# Substitutions in a minibinder against Bla g 4

The target was the allergen Bla g 4 from *Blattella germanica*.

Target sequence: NEDCFRHESLVPNLDYERFRGSWIIAAGTSEALTQYKCWIDRFSYDDALVSKYTDSQGKNRTTIRGRTKFEGNKFTIDYNDKGKAFSAPYSVLATDYENYAIVEGCPAAANGHVIYVQIRFSVRRFHPKLGDKEMIQHYTLDQVNQHKKAIEEDLKHFNLKYEDLHSTCH

Starting binder sequence: SDEEKAFEELENLLKKMPYMSEKEFLKKLEKFFDKNKNIITKEKYEKPIKFLRKKFKKGPKLSDNDIDMVLEDVFDD

All structures and effects came from comparing computed models, not from measurement.

1. The first mutant combined D64A, M69E and D73F in helix 4. Asp64 had formed a salt bridge with target Arg124, Met69 had rested against target Ser44 and Tyr45, and Asp73 had contacted target Arg42, Ser44 and Tyr45. The substitutions slightly decreased predicted affinity, and the starting design remained the baseline. The mutant could not be placed reliably, leaving the cause unresolved.

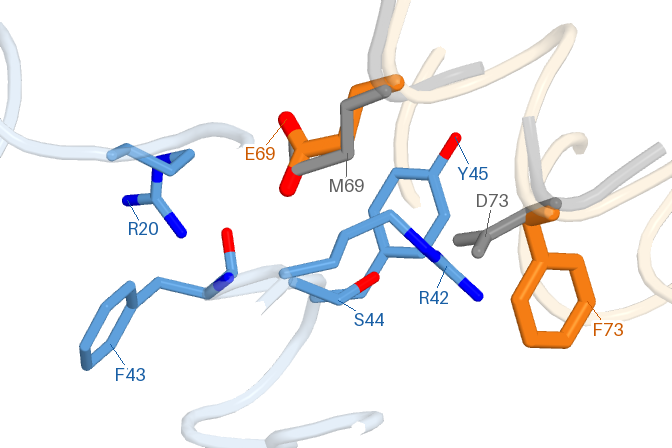
M69E and D73F near target Arg42, Ser44 and Tyr45, with old side chains gray, new ones orange and target residues blue. Each close-up shows one of several predicted models, with close polar atoms joined by dashes; the discussion ignores those that don't recur across predictions.

2. E24K and F33L changed helix 2 residues without stable target contacts, while D76E lengthened a loop residue paired with target Arg42 and Lys52. Engagement was predicted to be preserved, and the baseline stood. Glu76 kept these salt bridges, suggesting that either acidic side chain could serve.

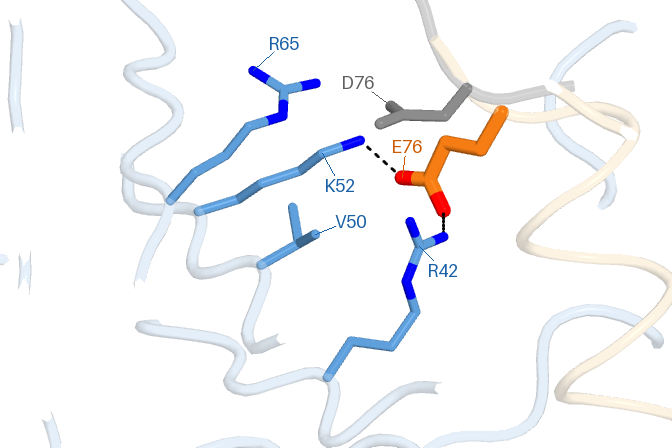
D76E with target Arg42 and Lys52.

3. V70W enlarged a helix 4 residue that had only grazed target Tyr45. The modelled complex was weaker, and valine was retained. No dependable binding geometry emerged, but the bulky indole may have been hard to accommodate there.

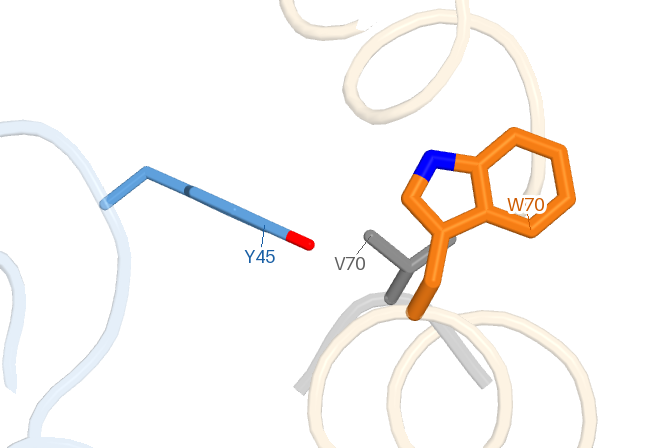
V70W with target Tyr45.

4. The next mutant carried F7W, K58R and E72Q. Phe7 in helix 1 had touched target Val123, and Lys58 in helix 3 had no lasting partner. Glu72 in helix 4 had a hydrogen bond to target Ser22 and a salt bridge to target Arg42. The set left predicted affinity about unchanged and was not kept. Trp7 additionally reached target Arg124, His127 and Pro128, while Gln72 kept the hydrogen bond without the salt bridge. Either the changes offset each other or that bridge contributed little.

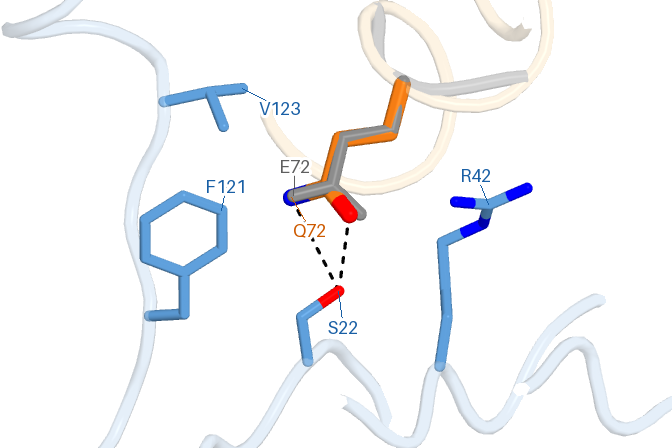
E72Q with target Ser22, Arg42, Phe121 and Val123.

5. M17R in helix 1 was combined with E24K and D76E. Of the old residues, only Asp76 had steadily engaged the target, at Arg42 and Lys52. Predicted engagement was slightly enhanced, and this mutant became the baseline. Arg17 and Lys24 made no persistent target contacts and Glu76 only marginal ones, although binder Met69 now touched target Gly21. The contacts did not clearly explain the gain.

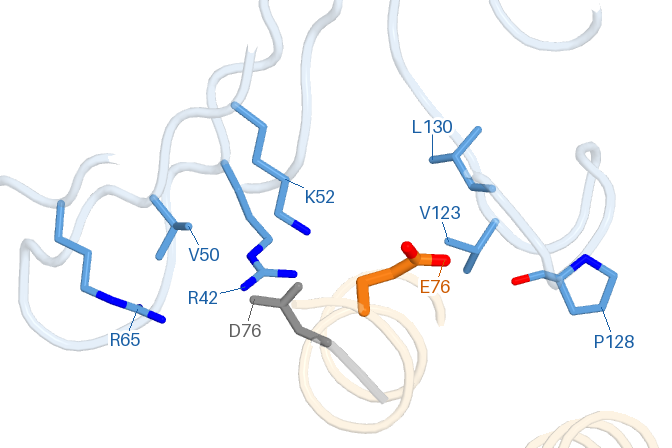
D76E with target Arg42, Lys52, Val123 and Pro128.

6. E11I, M69E and E72D were introduced together. Glu11 in helix 1 had leaned on target Arg124, Met69 on target Arg20, Gly21, Ser44 and Tyr45, and Glu72 on target Arg42, Phe121 and Val123. The computed complex was about as tight as the baseline, which was retained. Glu69 formed salt bridges with target Arg20 and Arg42, whereas the shorter Asp72 merely rested against Arg42 and Ile11 scarcely reached the target. Gains and losses may have cancelled.

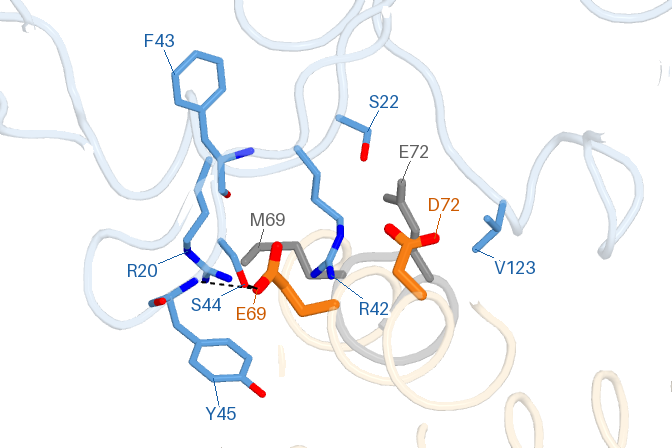
M69E and E72D with target Arg20, Ser22, Arg42 and Tyr45.

7. E72Y alone replaced the glutamate bonded to target Ser22 and Arg42. It left predicted affinity essentially unchanged and was not adopted. Tyr72 lay against target Ser22, Ile40, Arg42, Phe121 and Val123, so broader packing probably compensated for the lost polar bonds.

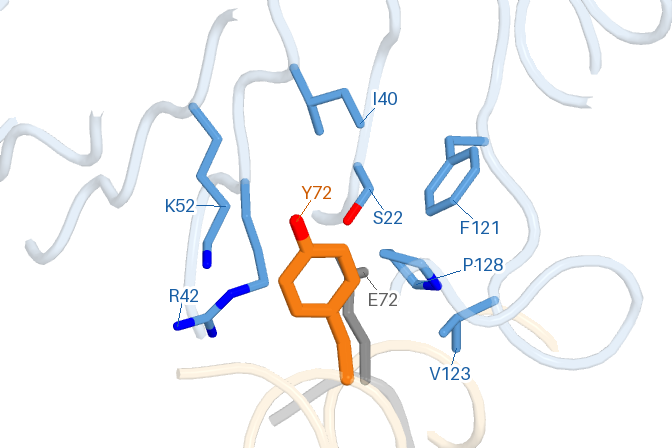
E72Y with target Ser22, Ile40, Arg42, Phe121 and Val123.

8. D64A, N65K and D73F all fell in helix 4. Asp64 had paired with target Arg124, Asn65 had hydrogen-bonded to the backbone of target Arg20, and Asp73 had bonded to target Arg42, Ser44 and Tyr45. Engagement was predicted to be slightly impaired, so the baseline stayed. Ala64 lost the salt bridge, and Phe73 kept only packing against target Tyr45. Lys65 bonded to more of the target backbone but approached the like-charged target Arg120. Mutant 1 also carried D64A and D73F, which cast suspicion on that pair without separating them.

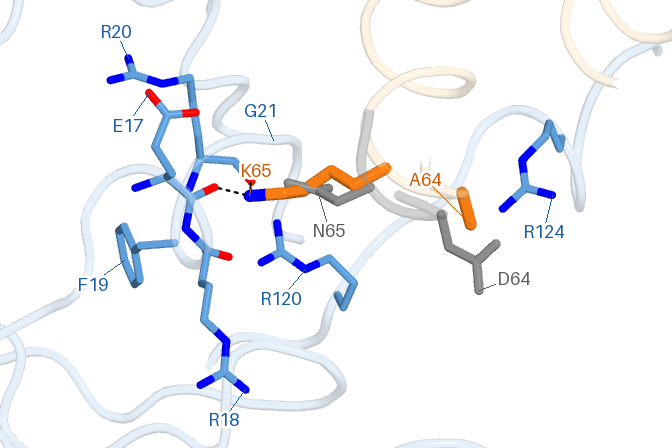
N65K and D64A with target Arg18, Arg20, Arg120 and Arg124.

9. The next substitutions were N65R, I67W and E76F. Asn65 had bonded to target Arg20, Ile67 in helix 4 had lain against target Arg124, and Glu76 had made only glancing contacts. The modelled complex was no different in strength to any clear degree, and the set was dropped. Arg65 paired with target Glu98 but neared target Arg120, and Trp67 largely lost contact. Phe76 reached a hydrophobic target patch of Phe121, Val123, Phe126 and Leu130, possibly balancing those costs.

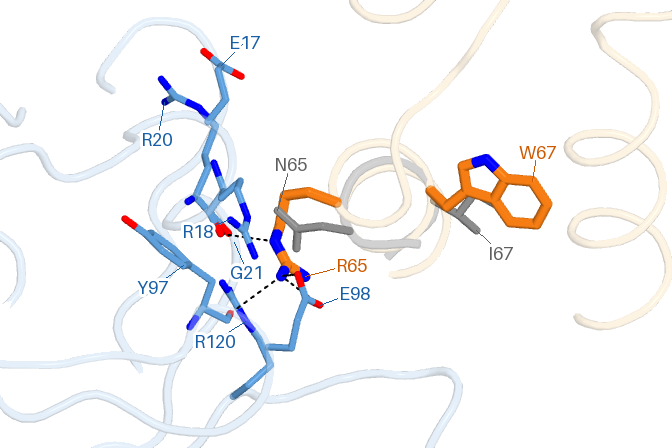
N65R and I67W with target Arg20, Tyr97, Glu98 and Arg120.

10. F51M in helix 3 accompanied M69K and E72N. Phe51 and Met69 had both pressed against target Tyr45, and Glu72 had bonded to target Ser22 and Arg42. The substitutions greatly decreased predicted affinity and were discarded. The binder's placement was too uncertain to assign contacts. Lys69 may have been repelled by target Arg20 and Arg42, with which Glu69 had paired in mutant 6, but the other changes could also have been responsible.

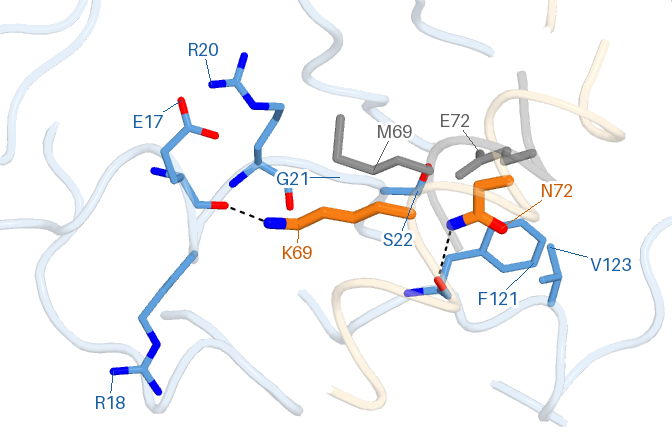
M69K and E72N with target Arg20, Gly21, Ser22 and Phe121.

11. D73N removed the charge from a side chain that had a salt bridge to target Arg42 and hydrogen bonds to target Ser44 and Tyr45. Predicted engagement was greatly enhanced, and the mutant became the baseline. Asn73 simply rested against target Tyr45, while salt bridges appeared between binder Lys47 and target Asp46 and between binder Glu76 and target Arg42. A neutral amide may have been less costly to shield from water than a carboxylate, without the bulk of the phenylalanine tried earlier. The local contacts alone did not explain so large a gain.

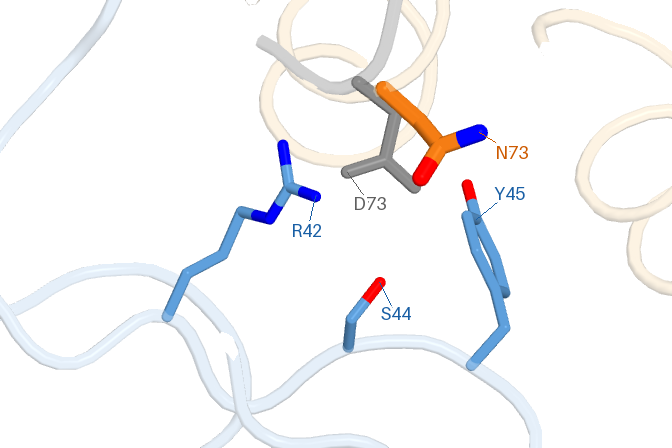
D73N with target Arg42, Ser44 and Tyr45.

12. E3Q and K15E in helix 1 were joined by P18K in the following loop. Glu3 had brushed target Lys129, Lys15 had sat near the like-charged target Arg124, and Pro18 had no regular partner. The predicted complex was tighter, and all three were carried forward. Glu15 formed a salt bridge with target Arg124, while Gln3 and Lys18 made no sustained target contact. Turning repulsion into attraction was the likeliest cause, although K15E was not tested alone.

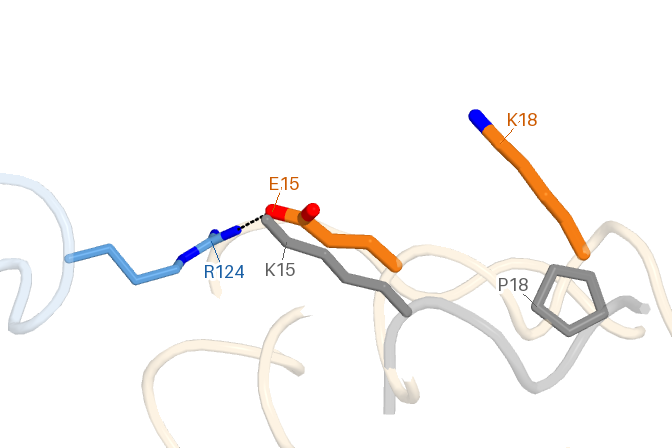
K15E and P18K with target Arg124.

13. This mutant combined E4Q, D68W and V70K. Glu4 in helix 1 had lightly touched target Lys129. In helix 4, Asp68 had a hydrogen bond to target Ser122 and a salt bridge to target Arg124, and Val70 had a backbone hydrogen bond to target Tyr45. Introducing the set sharply decreased computed affinity, and the baseline was kept. No trustworthy arrangement was obtained. Replacing a well-paired carboxylate with a large ring, or adding length and charge at position 70, could have disrupted the interface.

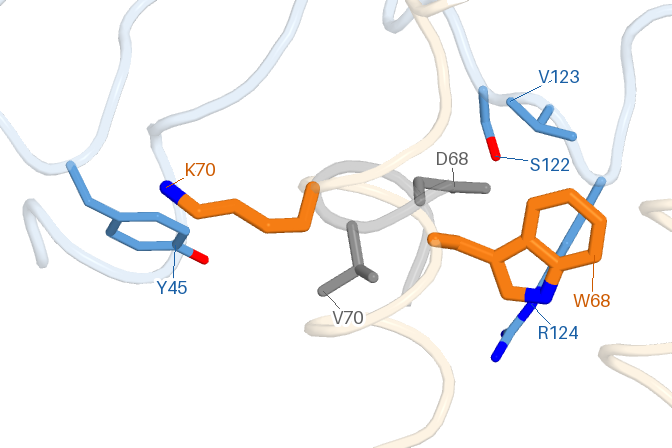
D68W and V70K with target Tyr45, Ser122, Val123 and Arg124.

14. P48L in helix 3 and D66E in helix 4 came with the reversion N73D. Pro48 and Asn73 had contacted target Tyr45, whereas Asp66 had no consistent partner. Modelled engagement was impaired, and the set was not kept. Asp73 regained bonds to target Arg42 and Ser44, Leu48 hardly reached target Tyr45, and Glu66 approached the like-charged target Glu17. The loss agreed with mutant 11, though all three substitutions may have contributed.

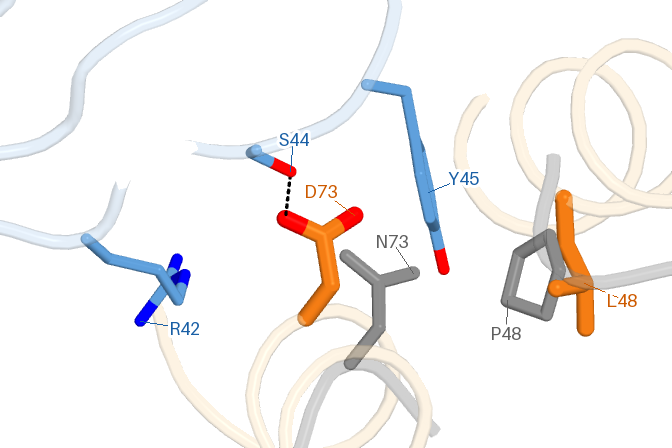
N73D and P48L with target Arg42, Ser44 and Tyr45.

The best design was mutant 12, which carried E3Q, K15E, M17R, P18K, E24K, D73N and D76E. It was predicted to bind far better than the starting design, with moderate confidence in the modelled interface.

Final binder sequence: SDQEKAFEELENLLEKRKYMSEKKFLKKLEKFFDKNKNIITKEKYEKPIKFLRKKFKKGPKLSDNDIDMVLENVFED

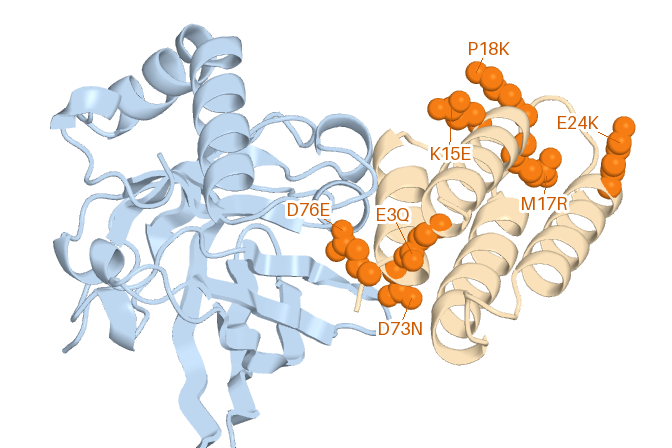
The final complex, with the target pale blue, the binder pale orange and side chains differing from the start as orange spheres.

Overall, the predictions favored a binder built around target Tyr45 and Arg124. Tyr45 was met by mostly uncharged binder side chains, namely Pro48, Phe51, Met69 and Asn73, along with Lys47, which also paired with target Asp46. A small neutral amide at binder position 73 was the best-supported preference, even though aspartate made more polar bonds. Target Arg124 was matched by acidic residues at binder positions 15, 64 and 68 and by aliphatic packing from Ile67 and Leu71. Binder Phe7 covered target Val123 and Pro128, binder Asn65 bonded to the backbone of target Arg20, and binder position 72 accepted glutamate or tyrosine about equally.

The predictions disfavored tryptophan at binder position 70 and aspartate at 73. Evidence from combined substitutions alone also argued against lysine at 15, 69 or 70, a bulky ring at 68 or 73, removing the acid at 64, and replacing binder Pro48 or Phe51.